Side chains at the interface between a minibinder and a nucleotidyl transferase domain

Target, a polymerase nucleotidyl transferase domain-containing protein from Brevibacterium: MRSEAESEMLRLVRSHASELIDSLAELGGRDISVFGSVARGEDGPDSDVDLLVDLDESVGLFRLLEMRAVAEQILGRKVDVIPRRDLKAEVLEAALLDEYRL

Starting binder, 71 residues: SPFDKLSPEERELAEERIEGLDMLEKLRKKGIEKESLKRWAKIAKKELDNVLKIVPKADFLLEEEKKVFEQ

A model of the two together, with the target as the first chain:
């Protein structure tokens, strides 16, 4: 069941989990998960880190940009911040199969 | 370029706006619900209107917004 090797990038994200959680919470983002290729251990050198985030209703476009920028600064990689409640149901279902919750 | 007429501070605001529009286009490709994209478009329009109150010379951003939301 458990993969023999968690990806190096997933380990990196996990090692920074507290910083990610605290920084994004300050900006209005909660319940952070990693999903996509990094969560599946299928990432390559150019893969983005996909984060699934629950957003406060007050979060506008500039705040969402700040979340991406802060996450990219923390991780040293490109990050996509994906609003959990805005995903199509089938897309969310697929993401949840692989998600790694922080 | 239309950014050349802006001060460094005004340019940064306009560039952040472009980055925001790029982010919304990426979200469209990631499978965001159509109604959610419409809500984000309203948020983006409101934020653009606020930027234009501060930086009226950045009105070229109206065309960039149309490209993202009117396909």

The target site has a hydrophobic patch around L61, F62, L64 and L65, bordered by R68. Nearby lie the strand residues D50, D80, I82 and P83, and the stretch D86, L87 and K88. The binder meets this surface with its first two helices and the loop between them.

All structures and outcomes here are computational predictions, not laboratory measurements. Each trial makes replacements in the binder and is compared with the parent sequence, meaning the best design up to that point.

Trial 1. What does G31V/I32L do in the binder's loop? G31 makes a backbone hydrogen bond with target K88, and I32 rests against target D86 and L87.

Result: The variant ranks far lower, and the model cannot place it reliably. Glycine may allow a turn that valine resists, though the leucine could also contribute. The parent sequence stays.

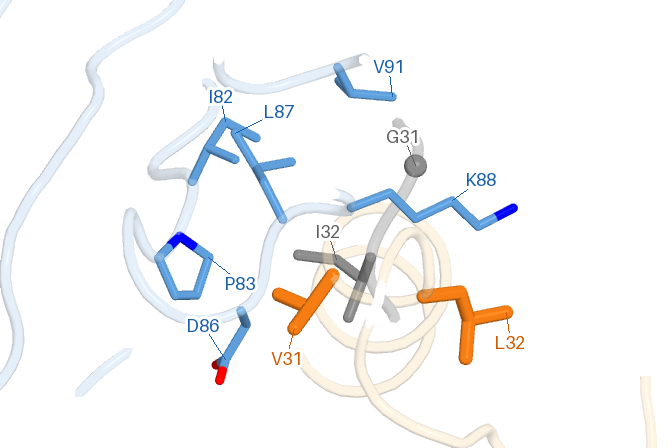
G31V/I32L laid onto the parent pose near target D86, L87 and K88, with old side chains gray, new ones orange and target residues blue. In every panel, a dashed line is a polar contact in that particular model; the discussion ignores those that don't recur across predictions.

Trial 2. How does R39Y/I43D fare in helix 2? R39 forms a salt bridge with target D86, and I43 lies against target G60.

Result: The ranking hardly moves, and neither replacement is kept. Y39 finds no steady partner. D43 hydrogen-bonds to the backbone of target L61, while binder E47 loses its bond there, so the acids may simply trade roles.

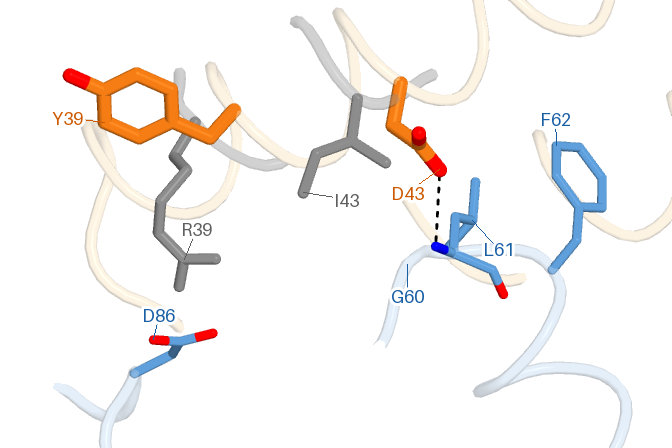
R39Y/I43D with target G60, L61, F62 and D86.

Trial 3. What follows from E33S/E63D? Loop residue E33 bonds backbone to backbone with target D86 and leans on target K88. E63, in helix 3, has no lasting contact with the target.

Result: The variant outperforms in silico and becomes the parent sequence. S33 keeps the backbone bond but leaves K88, D63 stays off the interface, and binder E19 gains a salt bridge with target R68. Removing an acid near D86 may ease repulsion, but the two replacements cannot be separated.

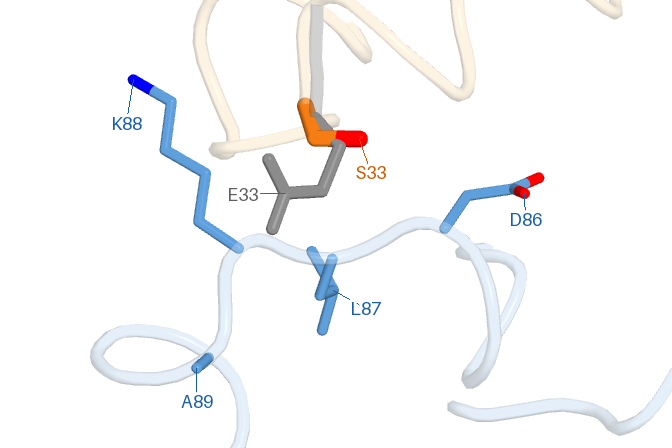
E33S with target D86, L87, K88 and A89.

Trial 4. What happens with G20Y/I32N? G20, in helix 1, only grazes target L61 and L65, while I32 sits against target D86.

Result: This design is far less likely to bind, by the model, and has no dependable pose. Tyrosine may crowd the space between the helices, and asparagine makes a hydrophobic loop position polar. Either could be responsible, and both are dropped.

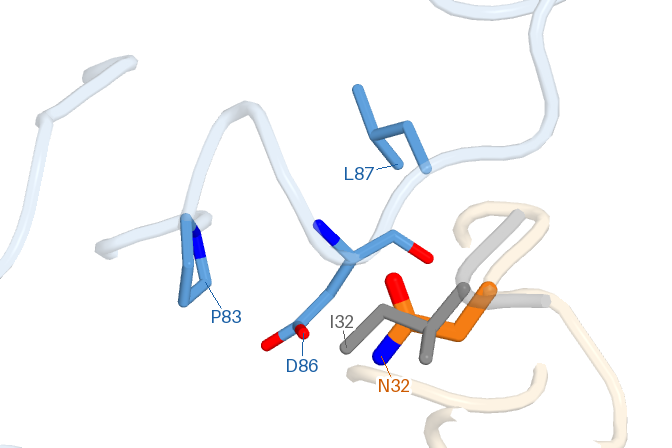
I32N with target P83, D86 and L87.

Trial 5. What is the effect of S36A? S36, in helix 2, touches target D86 and hydrogen-bonds to both its side chain and its backbone.

Result: Predicted binding is about the same, so the parent sequence stands. A36 still touches D86, and binder S33 picks up a hydrogen bond to that residue's backbone, perhaps making up for the missing hydroxyl.

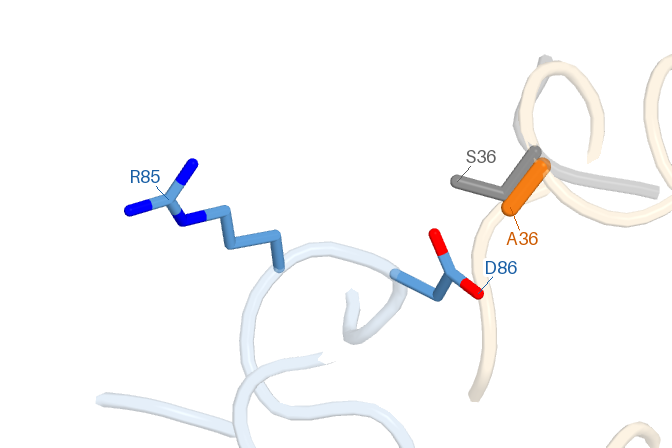
S36A with target R85 and D86.

Trial 6. How does I32K compare? The parent's isoleucine lies against the acidic target residue D86.

Result: The replacement is predicted to weaken binding greatly and is discarded. K32 still touches D86 but forms no salt bridge. The contacts do not explain the drop; a charge may be costly where a nonpolar side chain helps seat the loop.

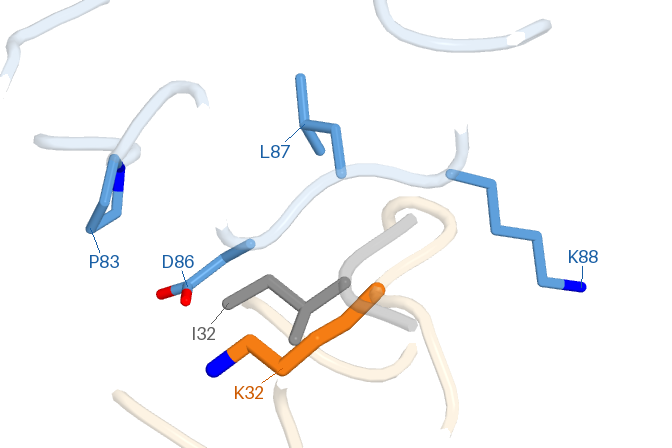
I32K with target P83, D86, L87 and K88.

Trial 7. What about L21W/I32M? L21, in helix 1, scarcely reaches target L61, and I32 contacts target D86.

Result: The variant ranks level with the parent sequence and is not adopted. W21 remains at the margin, and M32 keeps the D86 contact. Methionine is long and flexible like lysine, which suggests that lysine's charge is what the position rejects.

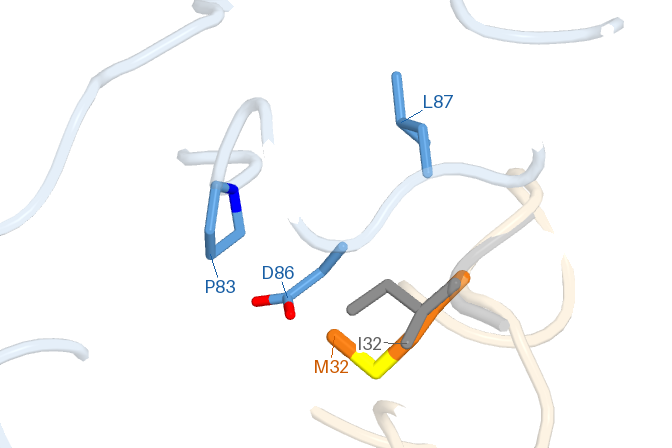
I32M with target P83, D86 and L87.

Trial 8. Where does L27I/W40G lead? L27, in helix 1, rests on target I82 and P83. W40, in helix 2, covers target L55, G60 and L64 and hydrogen-bonds to target D86.

Result: It underperforms badly in silico, with no trustworthy complex, and is set aside. Glycine removes a large ring and tends to destabilize helices, making W40G the likelier cause, although L27I is not tested alone.

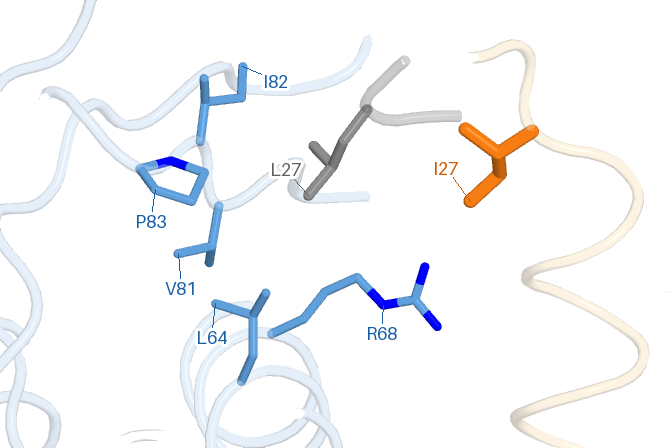
L27I laid onto the parent pose, with target L64, R68, V81, I82 and P83.

Trial 9. What does M23L/E47M do? M23, in helix 1, nestles against target L64, L65 and R68. E47, in helix 2, touches target G60 and L61 and hydrogen-bonds to the backbone of L61 and F62.

Result: The pair ranks lower and is not kept. L23 retains methionine's partners, while M47 touches L61 and F62 without the hydrogen bonds. A carboxylate suits exposed backbone NH groups at the start of a helix, so its loss is a plausible cause. The salt bridge from binder E19 to target R68 also disappears.

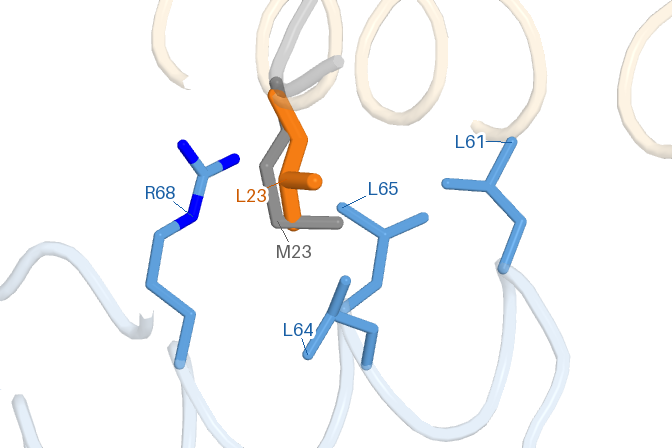
M23L with target L61, L64, L65 and R68.

Trial 10. How does I32F fare? The isoleucine's partner on the target is again D86.

Result: The model sees no real difference, and I32 stays. F32 reaches target P83 and L87 as well as D86. There appears to be room for a larger hydrophobic group, but the added contact brings no benefit.

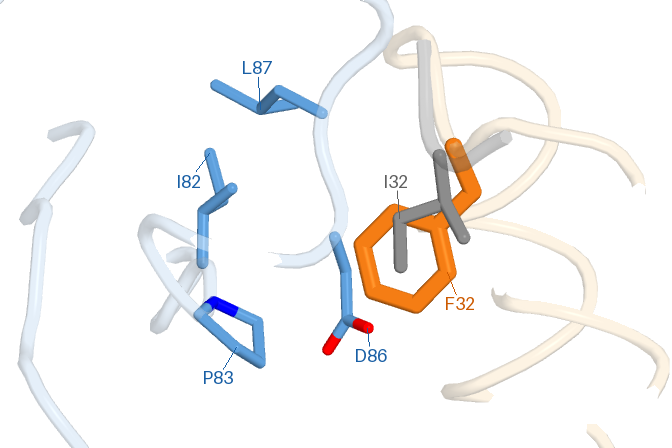
I32F with target I82, P83, D86 and L87.

Trial 11. What comes of L24I? L24, in helix 1, presses against target L61.

Result: The replacement is predicted to strengthen binding and joins the parent sequence. I24 has the same partner, so the contacts offer no explanation. Branching closer to the backbone may fit better against L61 or within the binder.

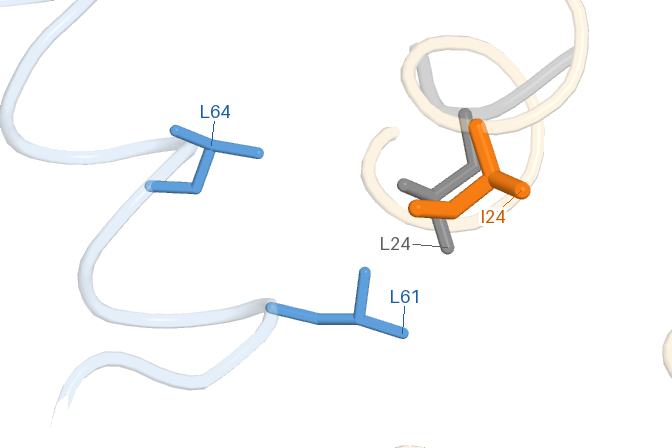
L24I with target L61 and L64.

Trial 12. What is the effect of K30M? K30, at the end of helix 1, forms salt bridges with target D50 and D80 and touches target I82.

Result: The variant ranks about equally and is not carried forward. M30 gives up the salt bridges and lies against target F35, I82 and L87. Hydrophobic contact may compensate, or the bridges may contribute little.

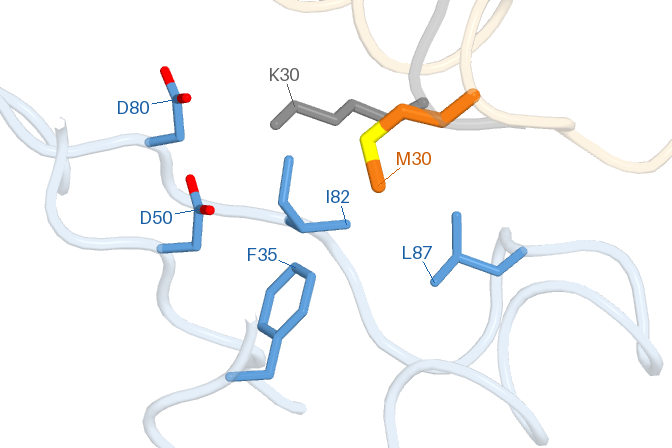
K30M with target F35, D50, D80, I82 and L87.

Trial 13. How does K26R/E47Y compare? K26, in helix 1, pairs with target D80 but sits near the like charge of target R68. E47 touches target G60, L61 and F62 and bonds to the L61 backbone.

Result: The design is less likely to bind, by the model, and the parent sequence holds. R26 keeps the D80 bridge and bonds to the backbone of target V79, but is close to both R68 and K78 of the target. Y47 touches only L61, with no hydrogen bond. Either repulsion or the lost backbone bond could account for the decline.

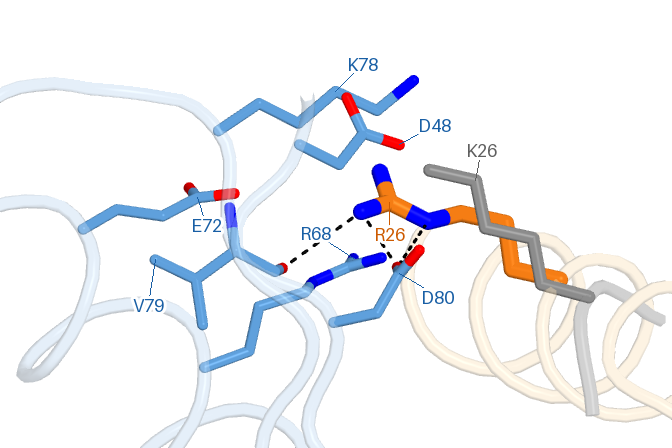
K26R with target D48, R68, E72, K78, V79 and D80.

Trial 14. What happens with I32V/A44D? I32 contacts target D86, and A44, in helix 2, just brushes target L61.

Result: The variant ranks much lower and is dropped. V32 still touches D86, while D44 now presses on L61. A charge against this leucine is probably costly, though valine may also fill the loop position poorly.

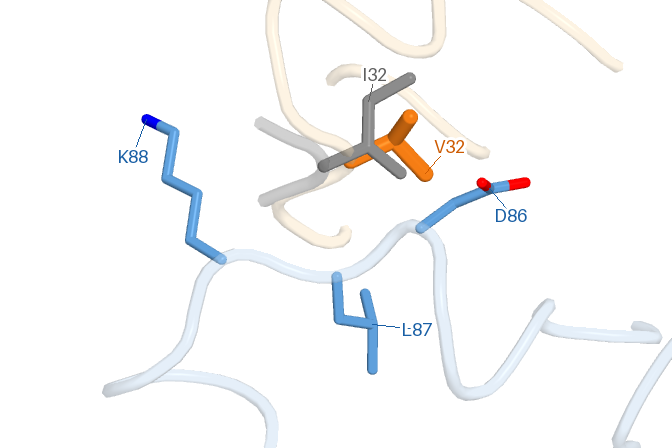
I32V with target D86, L87 and K88.

Trial 15. What does R17Y/R39K do? R17, in helix 1, makes only glancing contact with target L61 and F62. R39 has a salt bridge with target D86.

Result: The pair outperforms in silico, and both replacements enter the parent sequence. Y17 settles against L61 and F62, and K39 preserves the bridge. An aromatic ring on this hydrophobic patch is the likely gain, though this trial alone cannot assign the credit.

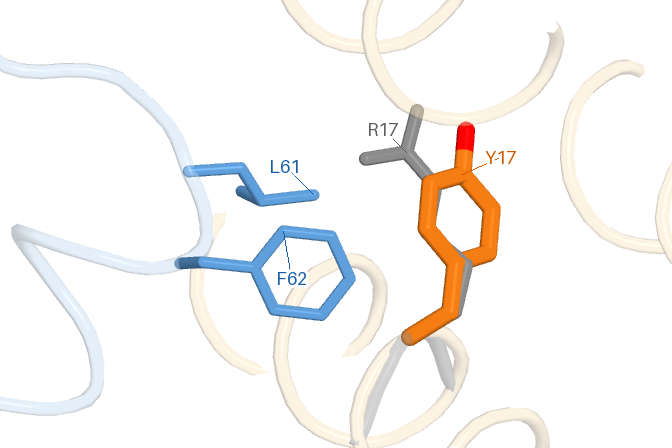
R17Y with target L61 and F62.

Trial 16. What follows from K30G? The lysine bridges target D50 and D80.

Result: Predicted binding is essentially unchanged, and K30 is retained. G30 has only faint contact with target L87 and V91. Since glycine offers no side chain in compensation, these salt bridges probably add little, consistent with K30M.

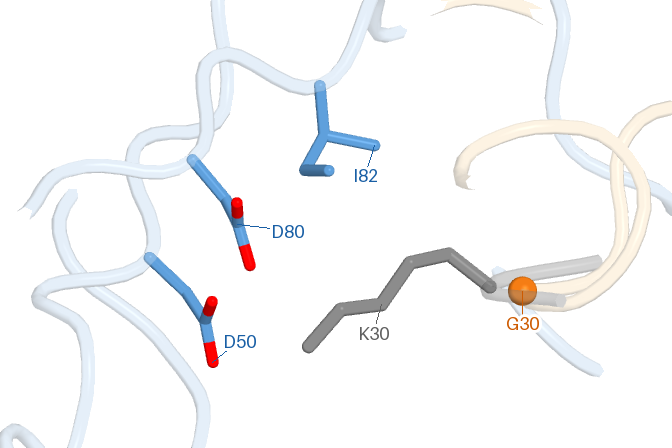
K30G with target D50, D80 and I82.

Trial 17. How does Y17Q fare? Y17 lies against target L61 and F62.

Result: Binding is predicted to weaken sharply, so tyrosine stays. Q17 makes no steady contact, and binder L13 and E47 also stop packing against F62. This single replacement shows that Y17 matters to the model, probably because its ring covers a surface that polar glutamine cannot.

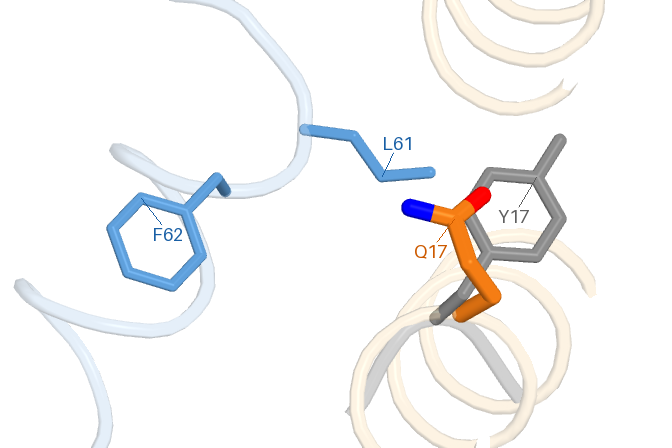
Y17Q with target L61 and F62.

Trial 18. What about E16Q/S33G? E16, in helix 1, touches target F62, and S33 bonds backbone to backbone with target D86.

Result: The variant neither gains nor loses rank and is not adopted. Both contacts survive, as expected if neither depends on the charge of E16 or the hydroxyl of S33.

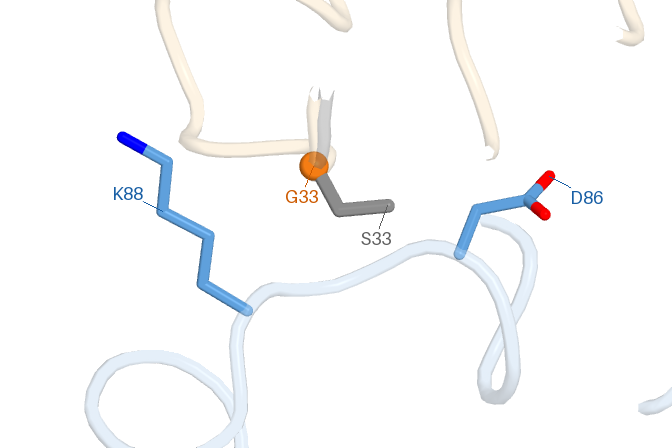
S33G with target D86 and K88.

Trial 19. What is the effect of L21E/E47I? L21 lies just within reach of target L61. E47 rests on target G60, L61 and F62 and hydrogen-bonds to the backbone of the latter two.

Result: The design underperforms by a wide margin in silico, with no reliable pose, and is discarded. Isoleucine cannot make those hydrogen bonds, and E21 puts a charge near the hydrophobic patch. Their separate effects are unknown.

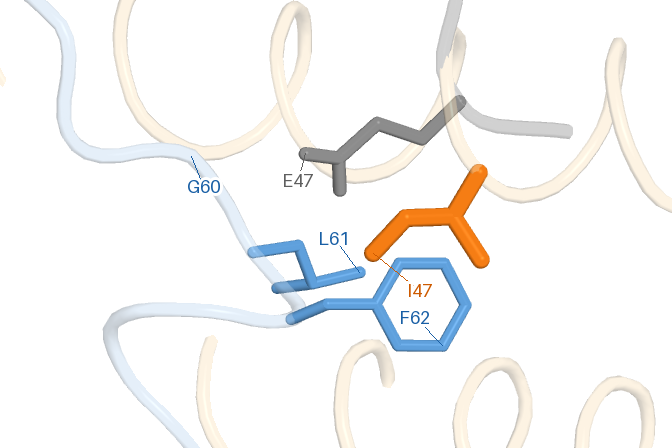
E47I laid onto the parent pose, with target G60, L61 and F62.

The best design is the one from trial 15, carrying R17Y/L24I/E33S/R39K/E63D. It ranks far higher than the start, and the model is confident in its predicted interface.

Final binder: SPFDKLSPEERELAEEYIEGLDMIEKLRKKGISKESLKKWAKIAKKELDNVLKIVPKADFLLDEEKKVFEQ

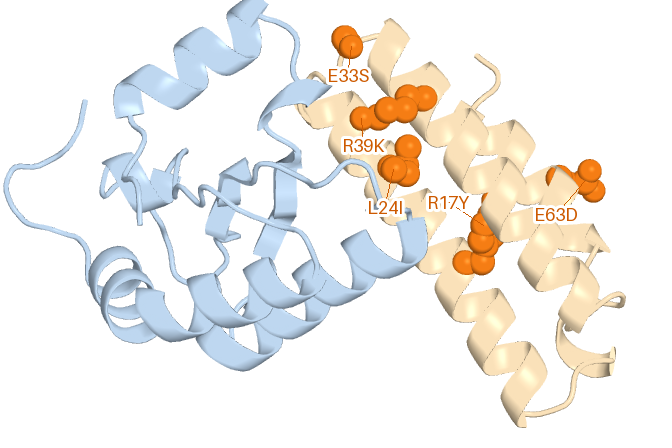
The final complex, with the target pale blue, the binder pale orange and side chains that differ from the start as orange spheres.

The predictions favor hydrophobic cover over target L61, F62, L64 and L65. The clearest evidence supports tyrosine at binder position 17 and isoleucine at 24. M23, L27 and W40 extend that cover, and E47 bonds to the backbone of target L61 and F62. These are sensible to keep, since every variant replacing one ranks lower, although each carries a second replacement.

At target D86 and K88, the predictions favor a binder loop with G31 and a sizeable nonpolar residue at 32, where isoleucine, methionine and phenylalanine all serve. Position 33 contributes its backbone and accepts serine or glycine. The salt bridges from binder positions 30 and 39 and the hydroxyl of S36 appear more negotiable.

The predictions argue most directly against lysine at binder position 32 and glutamine at 17. With less certainty, they also disfavor acids at 21 or 44 beside target L61, bulk at 20, valine at 31, glycine at 40, and giving up the carboxylate at 47.